Substitutions in a nanobody directed at a TonB C-terminal domain-containing protein

The target is a TonB C-terminal domain-containing protein from Flavobacteriales.

Target sequence: MKKILFIAIAFFTIELVSAQETTTDSNDPIYSTAGLEKKPEFPEGVTAFYKFIAKNYKTPSKSVKGKVYVTFIIEKDGSLSNIKVLRDIGHGTGEEAIRVLSICPNWIPGEKNGQKVRCLYSLPISITS

Starting nanobody, numbered sequentially along the chain: QVQLVESGGGMVQPGGSLRLSCAASGFAYLYPQNSWVRRAPGKGPEWVSTITSPVHRRSYADSVKGRFTISRDNAKNTLYLQMNSLKPEDTALYYCTAEIEHQNTFHLLAVIYWGQGTQVTVSS

Co-folded model of the target and the binder:
């Protein structure tokens, strides 16, 4: 009988189709860092995060200078998902940023109203080679 | 703490105009870069426009060139986005961002701050 309240699956199917089109973010919203009671953070802080980047990021051999802007979602379990390059400077620098972030240790997720939340985050990676 | 508060969103017909504002507080100014980023329903973030400081160089995504104008009023510490000739595909949550550089003795660390966003809906 409660499996048929998943037949609110008929509702669920209709609402799921509607929800997939209209409520994807509202079912599992993605917050900005603004207004969070706890902002997401890398274990041991932002300096440790940039040390991780510096250790693992392979710059091109040619002189390339600028910033690569990436975004990602810090999930409720601290994993990074939806890693995307907002702005690239070419020469494989954006692809390398995605690779490094895909091997990133889990972050400490953000919190709102005492609950862990999904959070949109961005950072510049400065290339000075 | 840096706080960014967007305003000026709303509903508008195709072809209409809106002006978004982003009031900044905390570190007193948005330096060296300020951007608008938008997130359409069911899509990831899309960069819209950037303005640098103190020399105001402006750049725009191809999808908004000629229709959107980014500007900054230093006296009000406020970033603007003038949006003209709006299209349904401009419907999104619009975020103001500030890249703030924190100097230390050995390294320059940059942090990007985001506001909560202001909704723009373009529909007939």
């Amino acid at each position: 009988m409660k499996k048929i309240l998943f037949i609110a699956i008929a509702f669920f199917t209709i609402e799921l189709v509607s929800a997939q089109e209209t409520t994807t973010d509202s079912n599992d919203p993605i917050y900005s860092t603004a207004g969070l009671e706890k902002k997401p953070e890398f274990p041991e802080g932002v300096t440790a995060f940039y040390k991780f980047i510096a250790k693992n990021y392979k710059t091109p051999s040619k002189s390339v200078k600028g910033k690569v802007y990436v975004t990602f979602i810090i999930e409720k379990d601290g994993s990074l998902s939806n890693i995307k390059v907002l702005r690239d400077i070419g020469h494989g620098t954006g692809e390398e940023a995605i690779r490094v972030l895909s091997i990133c240790p889990n972050w400490i997720p953000g919190e709102k109203n005492g609950q862990k939340v999904r959070c949109l985050y961005s950072l510049p990676i400065s290339i000075t080679s | 703490q840096v706080q960014l508060v967007e305003s000026g969103g709303g509903m508008v017909q195709p072809g209409g105009s809106l002006r978004l504002s982003c009031a900044a507080s905390g570190f007193a100014y948005l330096y060296p870069q300020n951007s608008w980023v938008r997130r359409a329903p069911g899509k990831g973030p899309e960069w819209v426009s950037t303005i640098t400081s103190p020399v105001h160089r402006r750049s725009y995504a191809d999808s908004v060139k000629g229709r959107f104008t980014i500007s900054r009023d230093n006296a009000k510490n406020t970033l603007y986005l003038q949006m003209n000739s709006l299209k349904p595909e401009d419907t999104a949550l619009y975020y103001c961002t500030a890249e703030i550089e924190h100097q230390n003795t050995f390294h320059l660390l940059a942090v990007i701050y985001w506001g909560q966003g202001t909704q723009v809906t373009v529909s007939s």

All structures and changes in binding described here are computed predictions, not laboratory measurements.

1. With Glu99Asp and Ile112Phe, the binder is predicted to bind the target far less readily. In the starting design, the initial reference, Glu99 of CDR3 forms a salt bridge with target Lys67 and both hydrogen-bonds to and rests against target Tyr69. Ile112, in the same loop, lies against target Tyr69, Leu123 and Pro124. The variant cannot be placed reliably, so its contacts are unknown, but a shorter acid may fall short of its partners and a phenyl ring may crowd them. Neither substitution is kept.

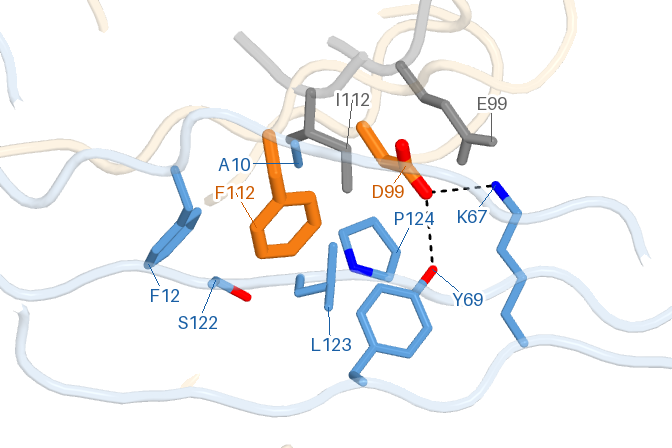
Glu99Asp and Ile112Phe near target Lys67, Tyr69, Leu123 and Pro124, with old side chains gray, new ones orange and target residues blue. Only one of the repeated predictions is pictured each time, with dashes for its possible hydrogen bonds; the text counts only contacts that most of the models share.

2. Predicted binding after Arg58Thr and Ile112Met is reduced. Arg58 of CDR2 has no stable contact to lose, which directs suspicion to position 112. Methionine is hydrophobic but more flexible than isoleucine, and may fit less snugly against target Tyr69, Leu123 and Pro124. No dependable complex emerges to confirm this, and the reference stands.

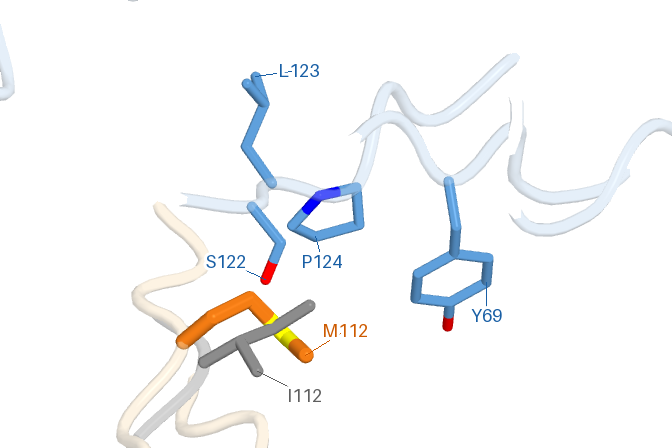
Ile112Met beside target Tyr69, Ser122, Leu123 and Pro124.

3. In our computational screen, Glu99Asp with Ile112Tyr is predicted to weaken binding greatly. As in trial 1, two residues that meet target Tyr69 change together, and the binder's position becomes uncertain. Adding a hydroxyl to the ring at 112 brings no evident rescue, and the pair is dropped.

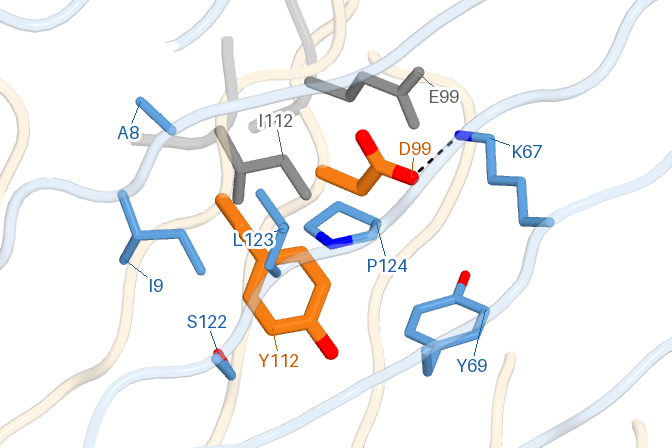
Glu99Asp and Ile112Tyr with target Lys67, Tyr69, Leu123 and Pro124.

4. On this prediction, Thr50Glu and Glu99Tyr would make binding much weaker. Binder Thr50, in CDR2, hydrogen-bonds to target Arg87. Glutamate could in principle pair with that arginine, but the variant has no settled orientation to show it. Tyrosine at 99 meanwhile removes a charge that complements target Lys67. Either change could be responsible, and both are discarded.

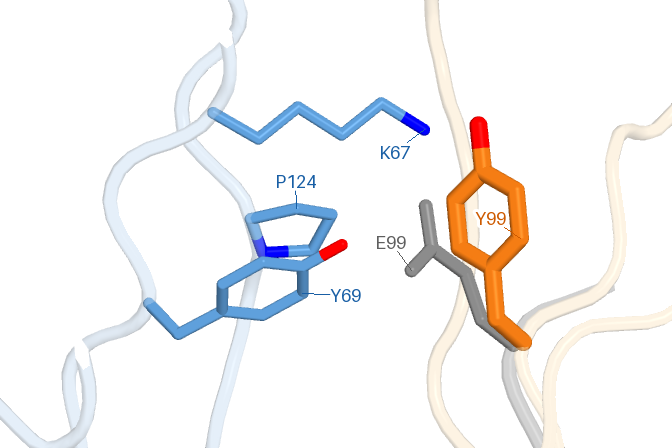
Glu99Tyr overlaid on the reference pose, near target Lys67, Tyr69 and Pro124.

5. Carrying Ser59Val and Glu99Tyr, the binder is expected to engage the target much less readily. Ser59 of CDR2 only grazes target Arg87, so losing the Glu99 carboxylate, as in trial 4, is the likelier cause. The new contacts cannot be assigned, and the reference is unchanged.

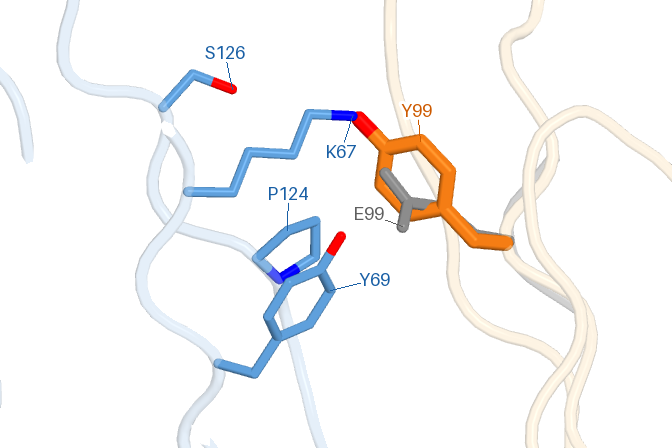
Glu99Tyr superposed on the reference, with target Lys67, Tyr69, Pro124 and Ser126.

6. After Ser59Gly and Ile112Trp, computed binding is sharply reduced. Tryptophan is much larger than the isoleucine lying against target Tyr69, Leu123 and Pro124, and may not fit there, while glycine may loosen CDR2. Without a trustworthy complex both explanations remain conjecture. Neither substitution is retained.

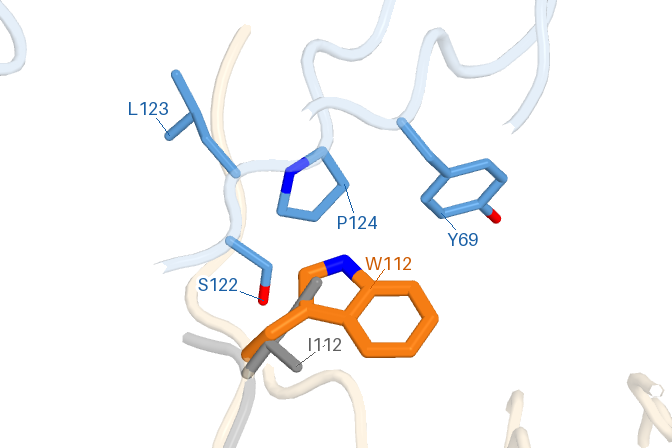
Ile112Trp next to target Tyr69, Ser122, Leu123 and Pro124.

7. The screen predicts that Ser53Gly with Glu99Asp weakens binding greatly. No clear binding mode remains, although Ile112 is intact and Ser53 of CDR2 has no persistent target contact. This suggests that charge alone is insufficient at 99, and that glutamate's extra methylene is needed to reach target Lys67 and Tyr69. An effect of glycine on the loop is not excluded. The pair is set aside.

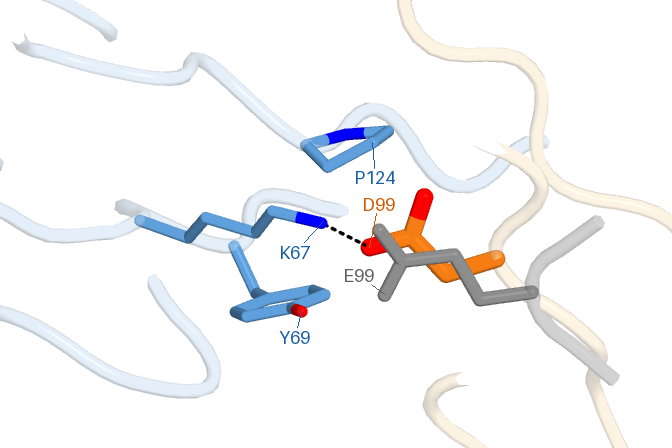
Glu99Asp with target Lys67, Tyr69 and Pro124.

8. As modelled, Ser59Asp and Glu101Tyr would make binding far weaker. Glu101 of CDR3 supplies another salt bridge to target Lys67, which tyrosine cannot form. Any attraction between the new aspartate and target Arg87 apparently fails to compensate, though the variant's placement is too uncertain to inspect. The reference is retained.

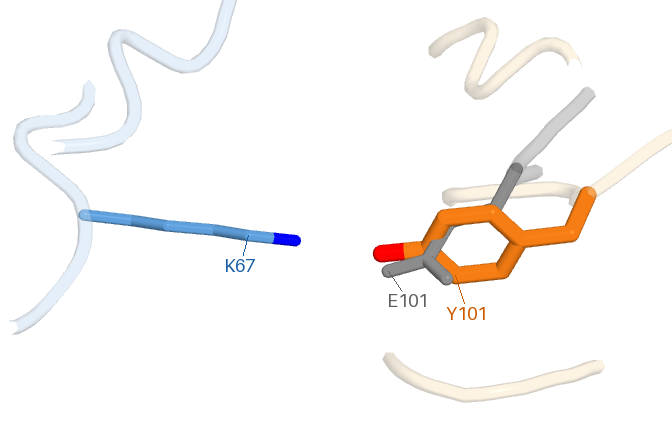
Glu101Tyr laid onto the reference pose beside target Lys67.

9. With Gln33Val and Ala110Trp, the binder is predicted to bind far less readily. Valine cannot reproduce the side-chain hydrogen bonding of Gln33, the CDR1 residue bonded to target Tyr69. Ala110 of CDR3 only brushes target Tyr50 and Pro124, but light contact need not mean room for an indole ring. No reliable structure distinguishes these possibilities, and neither change is adopted.

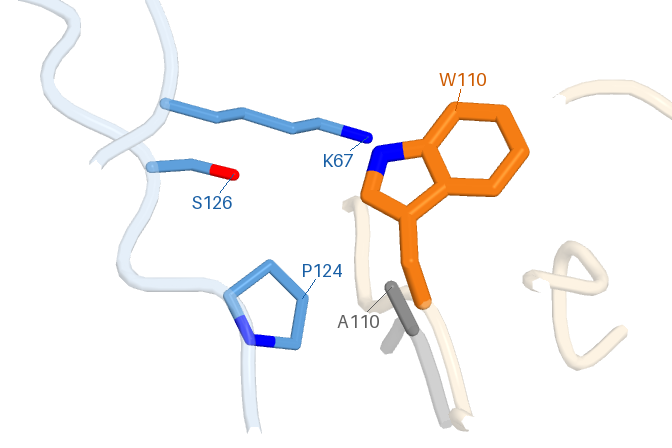
Ala110Trp overlaid on the reference, near target Lys67, Pro124 and Ser126.

10. Modelled binding after Glu99Asp and Ala110Lys is greatly reduced. The acid that pairs with target Lys67 is again shortened, and a positive charge introduced nearby might repel that lysine or compete for the binder's carboxylates. The resulting contacts are unresolved, and the reference stays.

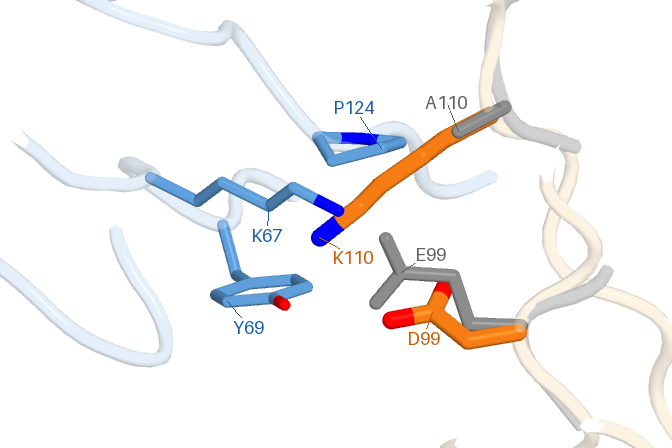
Glu99Asp and Ala110Lys on the reference pose, with target Lys67, Tyr69 and Pro124.

11. In the screen, Glu99Leu with Glu101Gln is predicted to weaken binding severely. Both salt bridges to target Lys67 become impossible, and the binder finds no definite position. Since the replacements are roughly as large as glutamate, lost charge and altered hydrogen bonding are more plausible causes than crowding. Both glutamates stay in the reference.

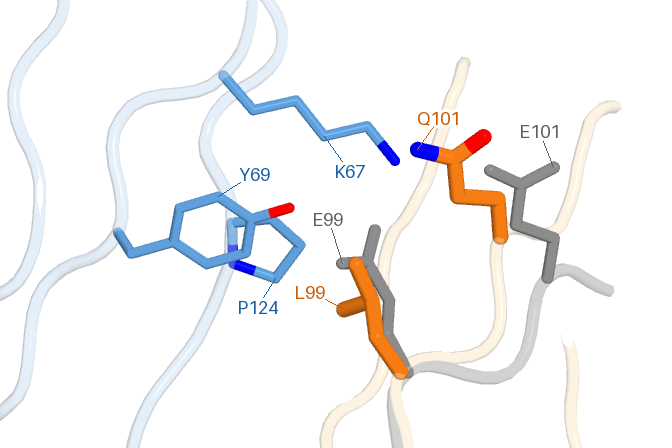
Glu99Leu and Glu101Gln superposed on the reference, near target Lys67, Tyr69 and Pro124.

12. On this prediction, Gln33Glu and Ile112Phe would make binding much weaker. Both original residues contact target Tyr69. Glutamate preserves the shape of Gln33 but adds a charge that may be costly to bury, while phenylalanine repeats the enlargement of trial 1. The complex is too poorly defined to separate their effects, and neither is carried forward.

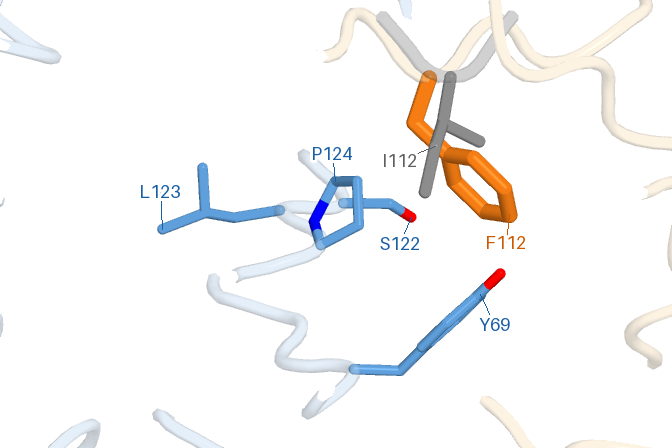
Ile112Phe alongside target Tyr69, Ser122, Leu123 and Pro124.

13. Bearing Glu99Phe and Leu109Val, the binder is expected to bind much less readily. Leu109 of CDR3 has no consistent target contact, whereas phenylalanine at 99 can supply neither the salt bridge to target Lys67 nor the hydrogen bond to target Tyr69. That loss could explain the absence of a convincing complex, leaving the valine's own effect unknown. The reference holds.

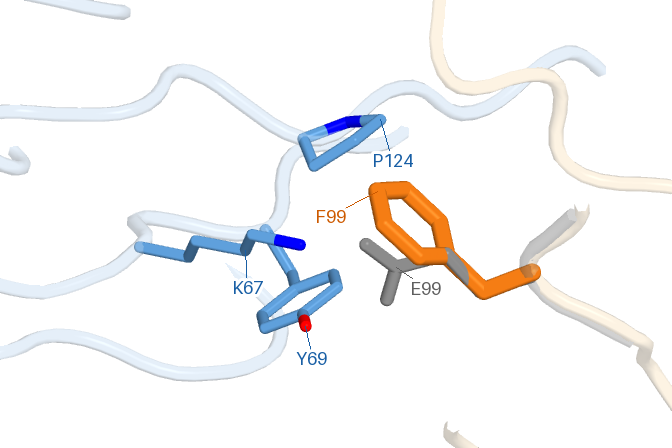
Glu99Phe laid onto the reference pose, with target Lys67, Tyr69 and Pro124.

14. After Leu109Arg and Ala110Met, predicted binding is greatly reduced. Neither original residue makes substantial target contact, and the variant cannot be positioned with confidence, so contacts do not explain the result. Added charge and bulk may disturb this stretch of CDR3. Both substitutions are dropped.

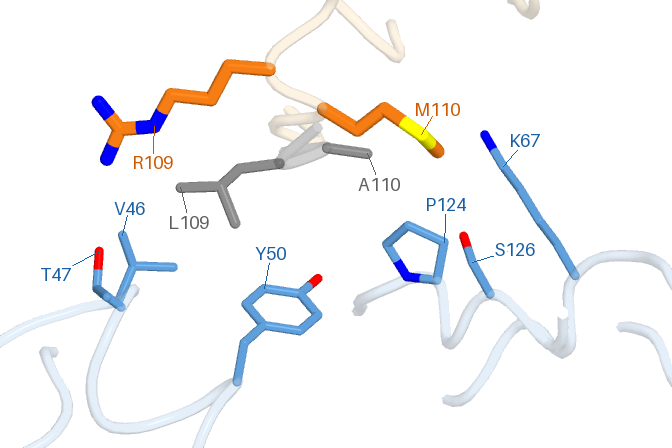
Leu109Arg and Ala110Met overlaid on the reference, near target Val46, Tyr50, Lys67 and Pro124.

15. Our screen predicts that Gln33Tyr with Ile112Leu weakens binding greatly. Tyrosine puts a large ring in place of the amide that engages target Tyr69. Leucine keeps the volume of Ile112 but moves its branch point, possibly spoiling the fit against target Leu123 and Pro124. With no secure placement, neither change can be singled out, and neither is kept.

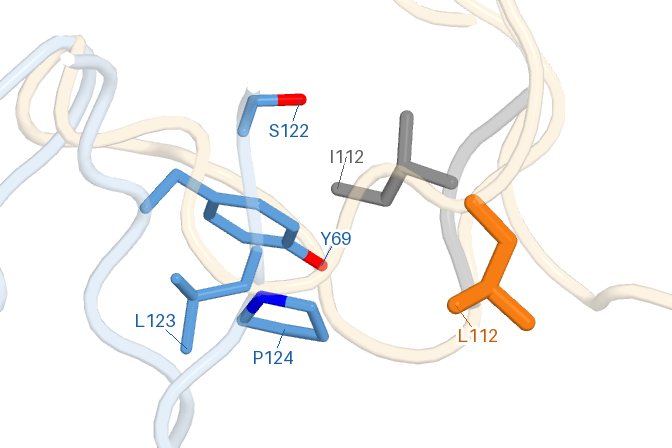
Ile112Leu on the reference pose, beside target Tyr69, Ser122, Leu123 and Pro124.

16. As computed, Glu101Asp and Leu109Asp would make binding far weaker. The shorter acid at 101 may not reach target Lys67, and aspartate at 109 would bring charge near the largely nonpolar side chains of target Val46 and Tyr50. The variant's own contacts are indeterminate, and the starting design remains the reference.

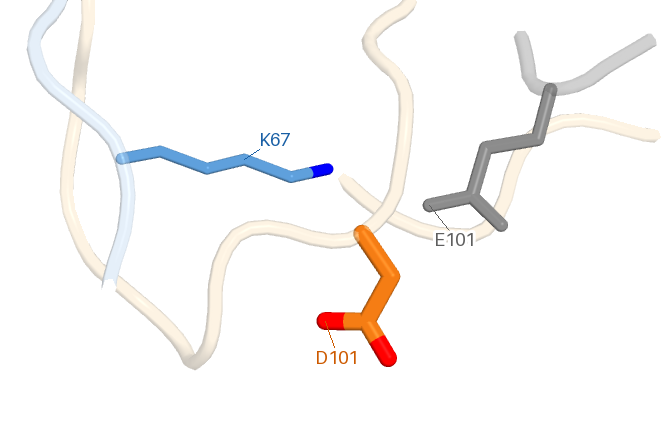
Glu101Asp superposed on the reference beside target Lys67.

17. With Thr50Tyr and Leu109Val, the binder is predicted to bind the target more readily. Unlike the leucine, Val109 settles against Val46 and Tyr50 on a target helix, a surface that plausibly suits a compact hydrophobic group. The binder's new Tyr50 lies against target Arg87, replacing the threonine's hydrogen bond. Elsewhere, Gln33 gains packing with target Tyr69 and a hydrogen bond to target Arg87, and Ile112 gains contact with target Ser122, to which framework Trp114 loses its hydrogen bond. Neither substitution can take sole credit, but the result supports attributing the loss in trial 13 to Glu99Phe. This variant becomes the reference.

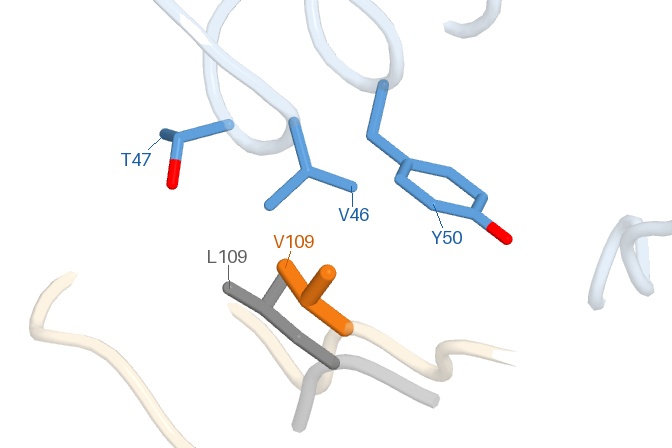
Leu109Val with target Val46, Thr47 and Tyr50.

18. Predicted binding after Asn34Met and the reversion Tyr50Thr is greatly improved over the new reference. Binder Thr50 recovers its hydrogen bond to target Arg87, and Trp114 its bond to target Ser122. Gln33 gives up the contacts gained in trial 17, and framework Pro45 loses a backbone hydrogen bond with target Lys84. Position 34 in CDR1 makes no lasting target contact as either residue, so any contribution from methionine is probably indirect, perhaps through packing within the nanobody. The contacts do not fully explain so large a gain, and the two changes are not tested separately. Both are kept, together with Val109.

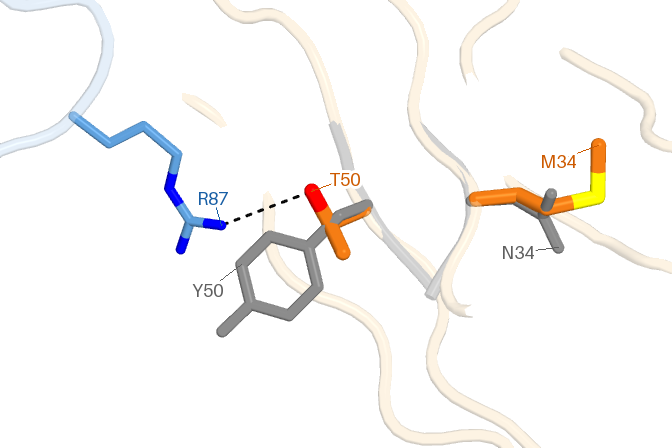
Asn34Met and Tyr50Thr with target Arg87, the previous binder laid onto the new pose.

The best design is that of trial 18, which differs from the start only by Asn34Met and Leu109Val. It is predicted to bind far better than the starting nanobody, although confidence in its modelled interface is moderate.

Final sequence: QVQLVESGGGMVQPGGSLRLSCAASGFAYLYPQMSWVRRAPGKGPEWVSTITSPVHRRSYADSVKGRFTISRDNAKNTLYLQMNSLKPEDTALYYCTAEIEHQNTFHLVAVIYWGQGTQVTVSS

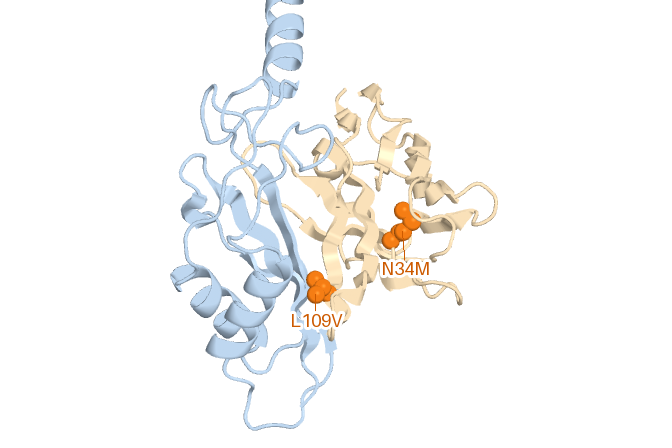
The whole final complex, with the target pale blue, the binder pale orange and the side chains introduced by Asn34Met and Leu109Val as orange spheres.

Taken together, the predictions favor a binder that meets the target's strands with closely matched charge and shape. Target Lys67 and Tyr69 appear to call for glutamate at binder position 99, since every variant with aspartate, leucine or an aromatic residue there is predicted to bind far worse. Glutamate is also best retained at 101, although its salt bridge is not among the final contacts. Position 112 favors isoleucine against target Tyr69, Ser122, Leu123 and Pro124, while the neutral, polar Gln33 and Thr50 supply hydrogen bonds to target Tyr69 and Arg87, respectively.

At the target helix, the favored design uses compact side chains. Val109 rests on target Val46 and Tyr50, Ala110 makes a backbone hydrogen bond to that tyrosine and touches target Pro124, and Asn104 hydrogen-bonds to target Thr47. Methionine at 34 accompanies this arrangement without steady contact of its own. The framework, which no trial varies, adds a broad, mostly hydrophobic surface: Val37 and Trp47 meet target Leu86, Trp47 also meets target Arg87, Pro45 and Trp114 cover target Leu120, and Tyr95, Gly115 and Gln116 engage the target loop bearing Ser32 and Ala34.

The predictions argue against shortening or neutralizing the acids at 99 and 101, replacing Ile112 or Gln33, placing a charge at 109, or adding bulk at 110. Because every trial changes two residues, these preferences are inferred from pairs, and they are best supported at positions 99 and 112.